# Designing a minibinder against glutaredoxin arsenate reductase

The target is glutaredoxin arsenate reductase from Bacillota: MNKPKVAFICVHNSCRSQMAEALAKKFASDVFESYSAGTETKPQINQDAVRLIKAHYGIDMEATQHSKLLTDLPPIEIVIKMGCNVVCPYLPSRYTEDWGLDDPSGKSDAEFLAIIAQIEEKVKNLADRISNKALSI

The starting binder, our first reference: GEKAEMKKFFKKHPEAYKMFMYVYKKQAKLIKKGELDDKTLKKIAKKLGLSKHELKNPKILYKGMMRLYYRWYKRQYDAYELNQ

Modelled complex:
Amino acid sequence: MNKPKVAFICVHNSCRSQMAEALAKKFASDVFESYSAGTETKPQINQDAVRLIKAHYGIDMEATQHSKLLTDLPPIEIVIKMGCNVVCPYLPSRYTEDWGLDDPSGKSDAEFLAIIAQIEEKVKNLADRISNKALSI
Amino acid sequence: GEKAEMKKFFKKHPEAYKMFMYVYKKQAKLIKKGELDDKTLKKIAKKLGLSKHELKNPKILYKGMMRLYYRWYKRQYDAYELNQ
């Protein structure tokens, strides 16, 4: 298997999972292919996420990403859950983990940026684990 | 036919059925309340091969969504088995 496909999943696919897809595309595209989806959709990505990701990473998520359902995904090897407080999405995969991230929606920029920093750290750690074949897949 | 195969598949994979039912109930509720804009309704209709009018019929919506989730989950399970 060349690059595994990773899907970042939350309920609405409008905030945490969108940011994870964006950061993974920036920092880990040579290691894995990145997707995101939810069990529900929103008409647009969280606007604080759009603003902060653009300001700090130069990524325009609205140009390249949108809220999607699970049924928009190709077959996925690795599922990363953002932190589900409701029914967790079910998607068969070779490997699944839950990052347990707080929802930054409606919070201060400082709280929002702290979640973004956690996503960046976890994306880079995931990329390292895939590169070193440390996942059971 | 496919209807019989879908029932057999979801009986064998109850977690997939549970997820389908969860999403179906949420979608049906939003459509009934008129809480989805026209652009979103057109996207759903196109994906299901239905008209926007047909989305408002819960039996038609159920059948269309069940077929979509069946075909999608089947692809996921087939890919998983082939990649062992």
């Amino acid at each position: 298997m060349n690059k595994p496909k990773v899907a970042f999943i939350c309920v609405h696919n409008s905030c945490r999972s969108q940011m994870a897809e964006a950061l993974a595309k920036k920092f880990a595209s040579d290691v894995f292919e990145s997707y995101s989806a939810g069990t529900e959709t929103k008409p647009q990505i969280n606007q604080d996420a759009v603003r902060l990701i653009k300001a700090h990473y130069g990524i325009d998520m609205e140009a390249t990403q949108h809220s999607k359902l699970l049924t928009d995904l190709p077959p996925i090897e690795i599922v990363i859950k953002m932190g589900c407080n409701v029914v967790c999405p079910y998607l068969p995969s070779r490997y699944t983990e839950d990052w347990g991230l707080d929802d930054p929606s409606g919070k201060s920029d400082a709280e929002f940026l702290a979640i973004i920093a956690q996503i960046e750290e976890k994306v880079k750690n995931l990329a390292d684990r895939i590169s070193n074949k440390a996942l059971s897949i | 036919g496919e209807k019989a195969e879908m029932k057999k598949f979801f009986k064998k994979h109850p977690e997939a059925y549970k997820m389908f039912m969860y999403v179906y109930k949420k979608q049906a509720k939003l459509i009934k309340k008129g809480e989805l804009d026209d652009k979103t309704l057109k996207k759903i209709a196109k994906k299901l091969g239905l008209s926007k009018h047909e989305l408002k019929n819960p039996k038609i919506l159920y059948k269309g969504m069940m077929r979509l989730y069946y075909r999608w989950y089947k692809r996921q399970y087939d890919a998983y088995e082939l990649n062992q």

All structures and outcomes here are computed predictions rather than measurements, and real binding may differ.

## Helix 5 and the target's Y90, R94 and T71

Does Y73->N, in helix 5, make the binder less effective? Yes, it is predicted to bind less well. The tyrosine lies against the target's Y90 and P92 and hydrogen-bonds to the Y90 backbone. With asparagine, the binder cannot be placed reliably, perhaps because this short side chain cannot replace the ring's surface and reach.

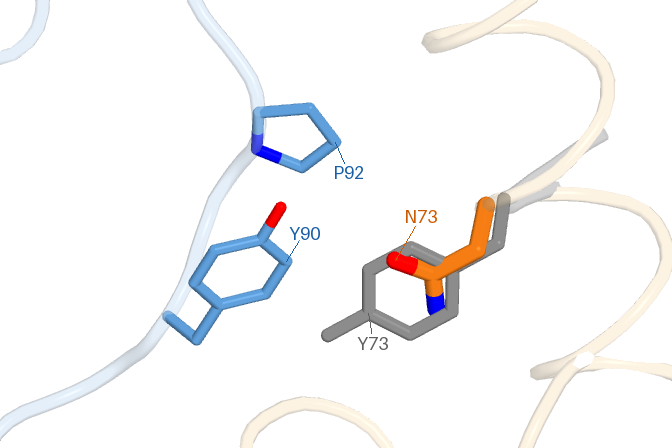
Y73->N beside target Y90 and P92, with the old side chain gray, the new one orange and target residues blue. The close-ups each come from a single predicted structure, whose polar contacts are dashed; the discussion ignores those that don't recur across predictions.

Weaker or stronger: the binder with A16->I in helix 2 and Y80->D in helix 5? Weaker, by prediction. In the reference, A16 touches the target's Y90, while Y80 rests on its S93 and R94. The new design yields no trustworthy complex, and we cannot separate possible crowding at position 16 from the trade of a ring for a charge at 80.

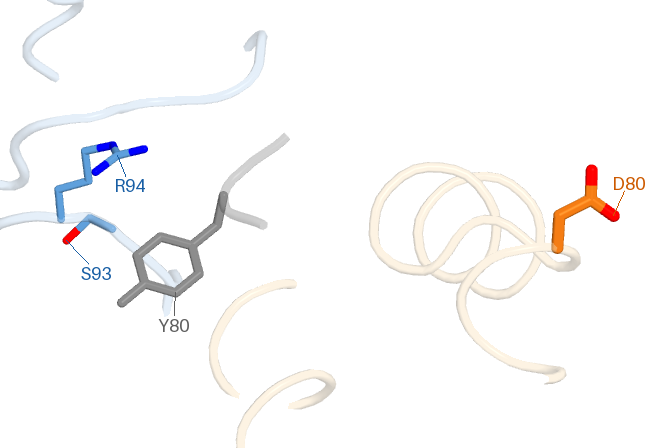
Y80->D laid onto the earlier design's pose, near target S93 and R94.

Would L68->Q and R75->P, both in helix 5, be worth keeping? No, predicted binding declines. The binder's L68 contacts target T71, and its R75 only grazes target P75. After the changes, the binding arrangement is uncertain. Proline may disrupt the helix, or polar glutamine may replace leucine poorly.

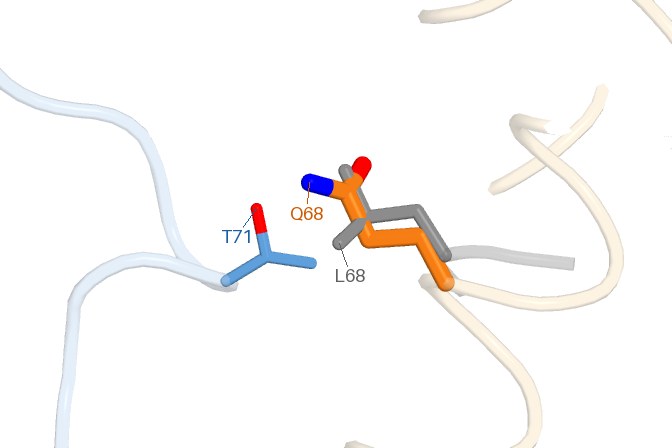
L68->Q beside target T71.

Does a design with K39->P in helix 3 and Y80->L bind less or more avidly than the reference? Far more avidly, in the prediction, and it becomes the new reference. Position 39 has no lasting target contact before or after. L80 keeps the contacts with target S93 and R94, adds P92, and makes a backbone hydrogen bond to R94. Leucine may fit this loop better, though neither change is tested alone.

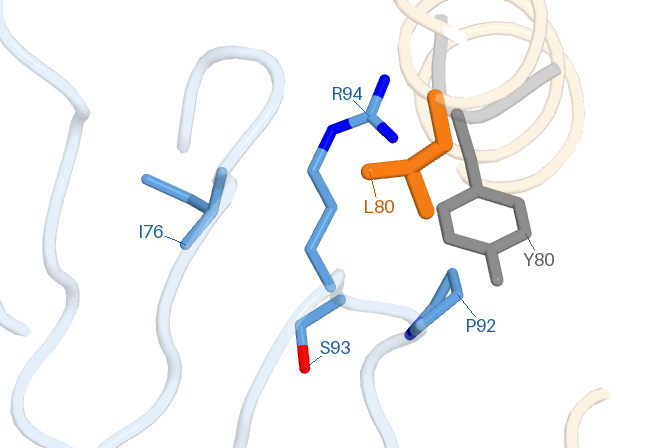
Y80->L among target I76, P92, S93 and R94.

## Helix 5 from the target's L70 to E77

Does W72->F, in helix 5, render the binder less effective? No, it is predicted to be more effective, and we carry it forward. Tryptophan hydrogen-bonds to the backbone of target L70 and L73. Phenylalanine gives up those bonds but still sits against L70, T71 and L91, and the binder's Y73 now reaches L91 too. A smaller, wholly nonpolar ring seems to suit this leucine-rich patch.

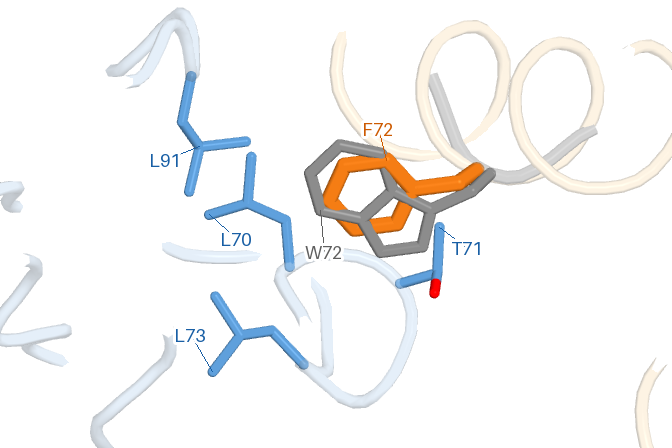
W72->F among target L70, T71, L73 and L91.

Is binding weaker or stronger with K43->S in helix 3 and Q76->Y in helix 5? Much weaker, as modelled. Neither residue at 43 holds a steady target contact here. Q76 hydrogen-bonds to the backbone of target I76 and P92; tyrosine keeps only the I76 bond, although it touches more residues. Elsewhere, the binder's K47 loses its hydrogen bond to target T71. Losing glutamine's bridge between two loops is a plausible cause, but the pairing leaves that open.

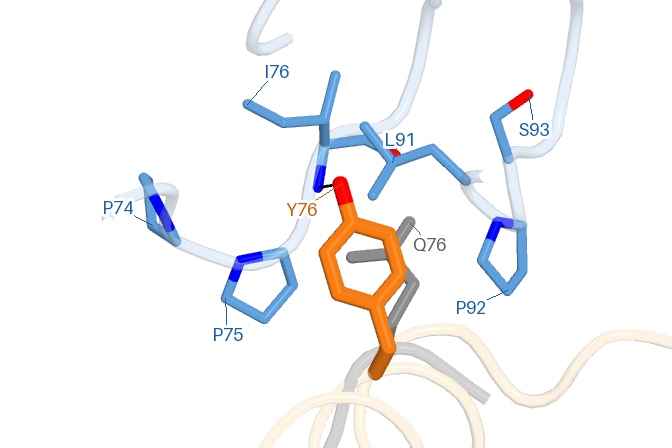
Q76->Y near target P75, I76, L91 and P92.

If R75->K were adopted, would it be worth keeping? Not especially: predicted binding barely changes, so arginine stays. Lysine loses the hydrogen bond to the backbone of target L73 but still lies against P75, which the binder's Q76 now also touches. That bond appears dispensable.

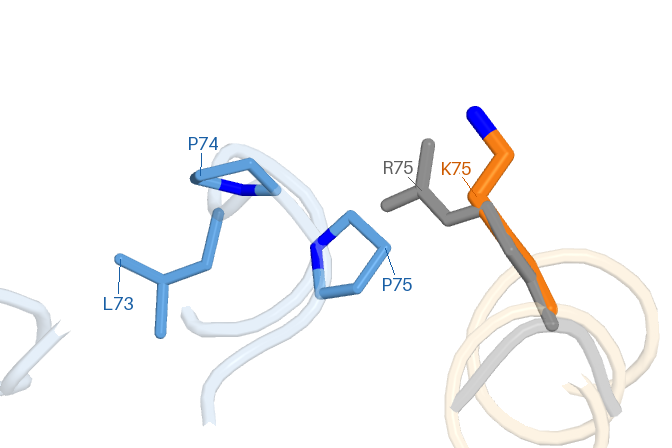
R75->K beside target L73, P74 and P75.

Can you tell whether the L80->F design binds less or more avidly? About equally, by prediction, and leucine stays. In the reference, L80 contacts target P92 and S93 and makes a backbone hydrogen bond to R94. Phenylalanine instead rests on P75, I76, E77 and R94, apparently an even trade.

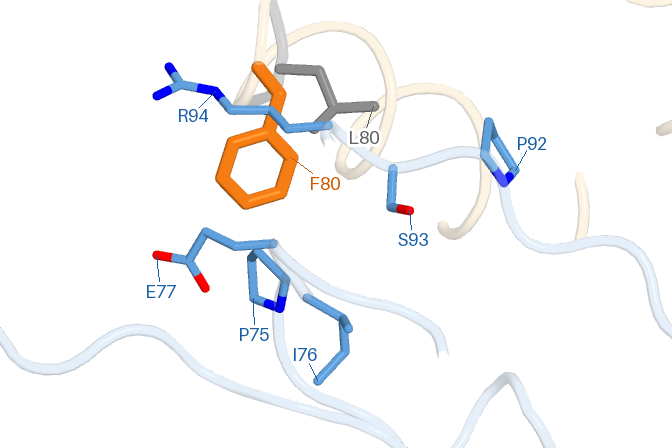
L80->F among target P75, I76, E77, P92, S93 and R94.

Do F72->Y and L80->F together make the binder less effective? Yes, modelled binding falls. Y72 keeps the contacts with target L70, T71 and L91 and adds L73, while F80 settles as before. The binder's Q76 no longer rests on target P92, nor its A79 on P75. Because L80->F alone is neutral, suspicion falls on tyrosine's hydroxyl, which finds no hydrogen-bond partner on the target.

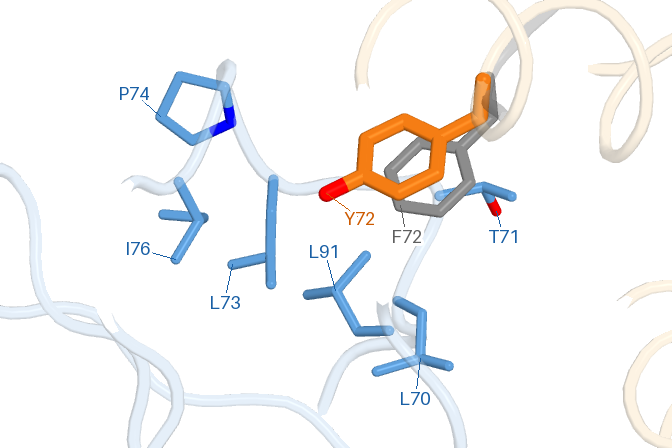
F72->Y near target L70, T71, L73 and L91.

Weaker or stronger: Y69->T with F72->W, both in helix 5? Far weaker, in the prediction. Y69 leans on target T71, which threonine hardly reaches. W72 regains its hydrogen bonds to the backbone of target L70 and L73, yet both it and the binder's Y73 lose contact with L91. Tryptophan is the poorer choice in the earlier comparison, and shortening residue 69 may add to the cost.

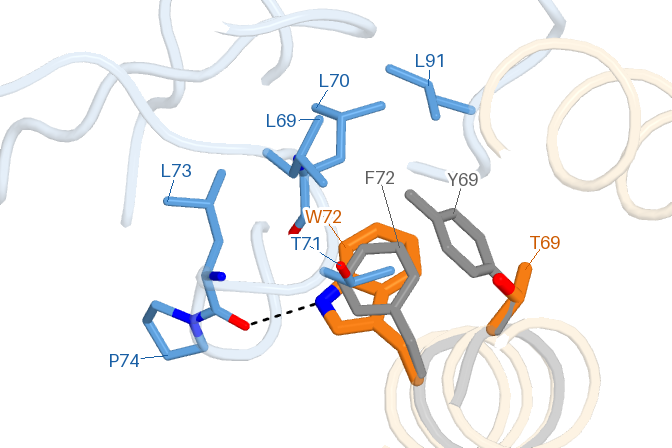
F72->W and Y69->T near target L70, T71, L73 and L91.

Would N83->L, near the end of helix 5, be worth adopting? Yes, predicted binding improves, and this design becomes the reference. Asparagine makes a backbone hydrogen bond to target R94, whereas leucine lies against both E77 and R94, probably using the carbon stretches of these charged side chains. Farther away, the binder's P39 now meets target P43, and its T40 touches E40 and hydrogen-bonds to the T41 backbone. These gains may contribute, although the binder's Y22 and K47 lose hydrogen bonds.

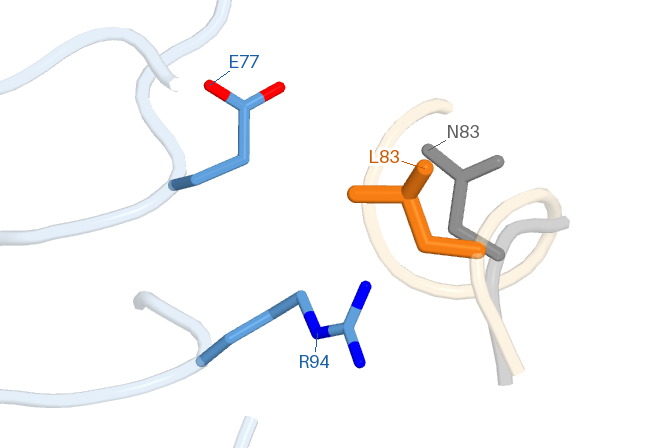
N83->L beside target E77 and R94.

Would you expect less or more avid binding with F72->S and L83->H? Less avid, as computed. Serine keeps target T71 but loses L70 and L91. Histidine hydrogen-bonds to target R94 but gives up E77, and the binder's P39 and T40 lose their contacts. Both changes replace nonpolar side chains, so either could be responsible.

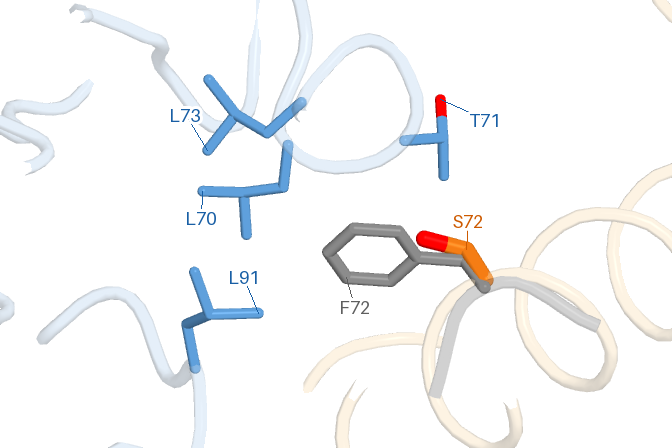
F72->S among target L70, T71, L73 and L91.

## Helix 2 and the target's V87 and Y90

Does Y22->S, in helix 2, leave the binder less effective? No, it is predicted to be about as effective, and the reference stands. Tyrosine touches target V87, while serine makes no consistent contact, which suggests that this interaction contributes little.

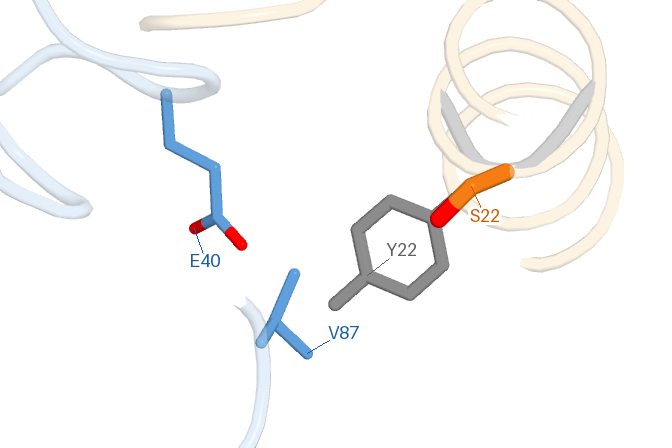
Y22->S near target E40 and V87.

Weaker or stronger: the binder with E15->F, also in helix 2? Neither, by prediction, so glutamate stays. Both side chains rest on target Y90, and offering that tyrosine another aromatic neighbour brings no evident benefit.

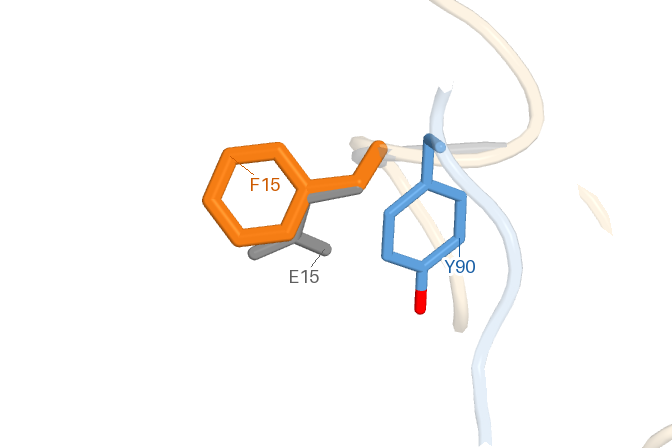
E15->F beside target Y90.

## Around the target's E40, P43 and T71

If P39->D were adopted in helix 3, would it be worth keeping? No, computed binding declines. Proline sits against target P43, while aspartate finds no steady partner. The binder's T40 also loses target E40 and T41, and its K43 loses a hydrogen bond to the S67 backbone. Proline's rigid ring may help position this whole stretch.

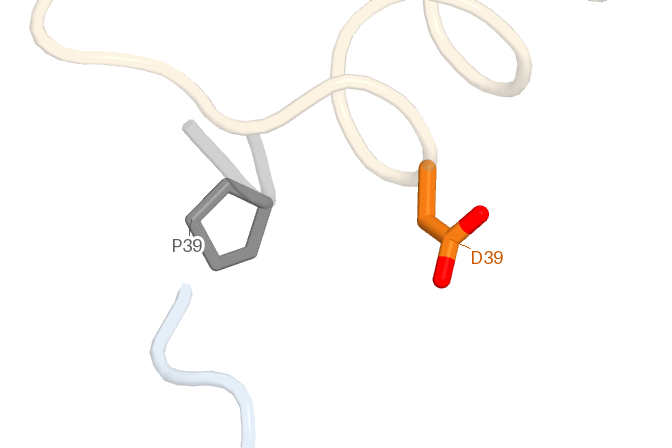
P39->D, with the old binder laid onto the new pose and no target residue close enough to draw.

Does the K43->Y design bind less or more avidly than the reference? About equally, as modelled, and lysine stays. In this reference, K43 touches target T41 and L69, hydrogen-bonds to the S67 backbone and forms a salt bridge with D72. Tyrosine lies against T41, K68, L69 and D72 and hydrogen-bonds to D72. Broader packing may offset the lost charge pairing.

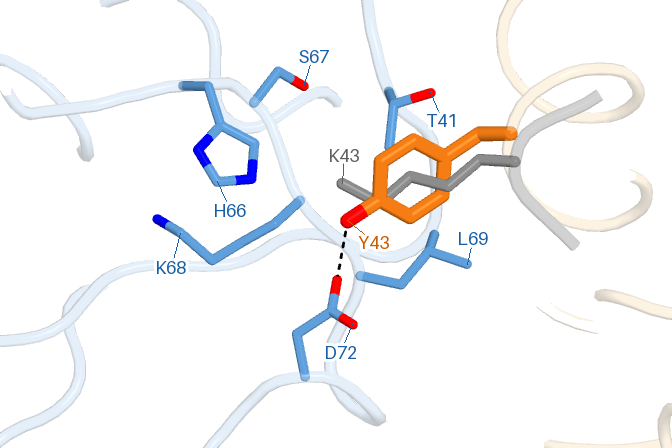
K43->Y among target T41, S67, K68, L69 and D72.

Does Y69->A make the binder less effective? Yes, predicted binding drops. Alanine only brushes target T71, where tyrosine rests against it. Helix 2 gains contacts with target T39 and E40, but the binder's P39 and T40 lose theirs. As the threonine design also hints, position 69 seems to need a long reach.

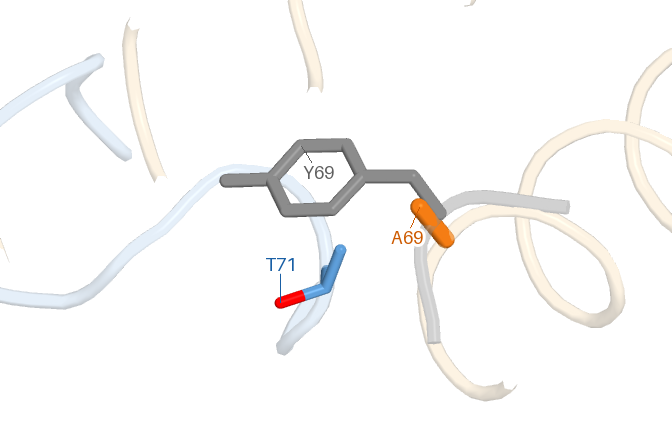
Y69->A beside target T71.

Is the binder weaker or stronger with Y22->W? Much weaker, in the prediction. Tryptophan keeps target V87 and adds T39 and E40, but the binder's P39 loses target P43, and its T40 loses E40 and T41. Since serine is tolerated here, the likely trouble is bulk: the larger ring may displace helix 3 from this loop.

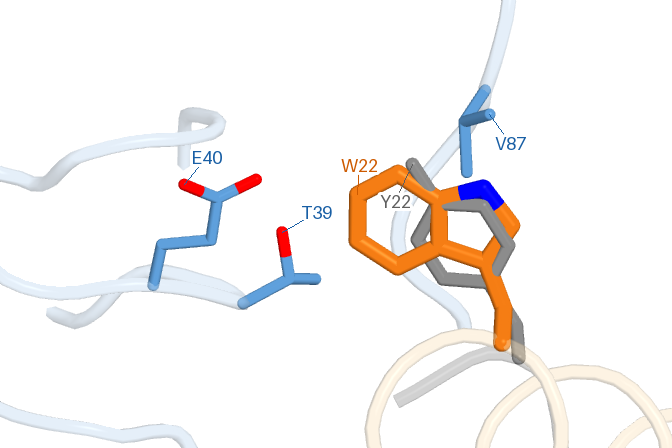
Y22->W beside target T39, E40 and V87.

## The whole interface

The best design carries K39->P, W72->F, Y80->L and N83->L. Its interface is confidently modelled, and it is predicted to bind far better than the start.

Its sequence: GEKAEMKKFFKKHPEAYKMFMYVYKKQAKLIKKGELDDPTLKKIAKKLGLSKHELKNPKILYKGMMRLYYRFYKRQYDALELLQ

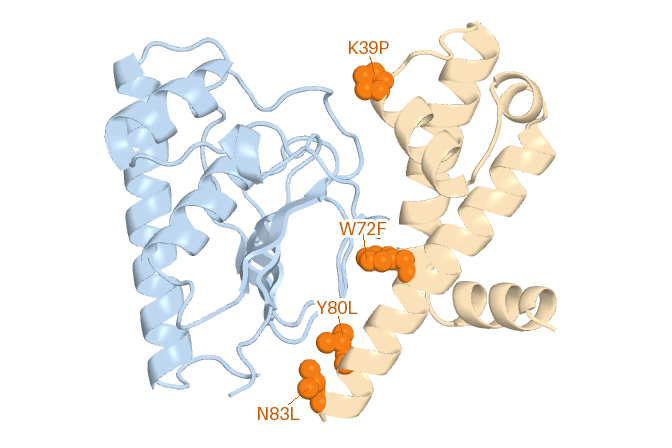
The final complex, with the target pale blue, the binder pale orange and side chains that differ from the start as orange spheres.

So what does this target want? Along binder helix 5, the predictions favor phenylalanine at 72 against target L70 and L91, tyrosine at 69 against T71, and tyrosine at 73 against Y90 and P92. They also favor leucine at 83 beside target E77 and R94, with leucine or phenylalanine at 80. Glutamine at 76, bridging two target loops, looks worth preserving, though the evidence comes from paired changes.

On helix 3, they favor proline over aspartate at 39 and accept lysine or tyrosine at 43. Binder positions 15 and 75 tolerate phenylalanine and lysine respectively, and 22 can shrink to serine. The predictions argue against tryptophan at 22 or 72, against short side chains at 69 or 73 and, less certainly, against polar replacements for the nonpolar contacts of helix 5 or a proline within it.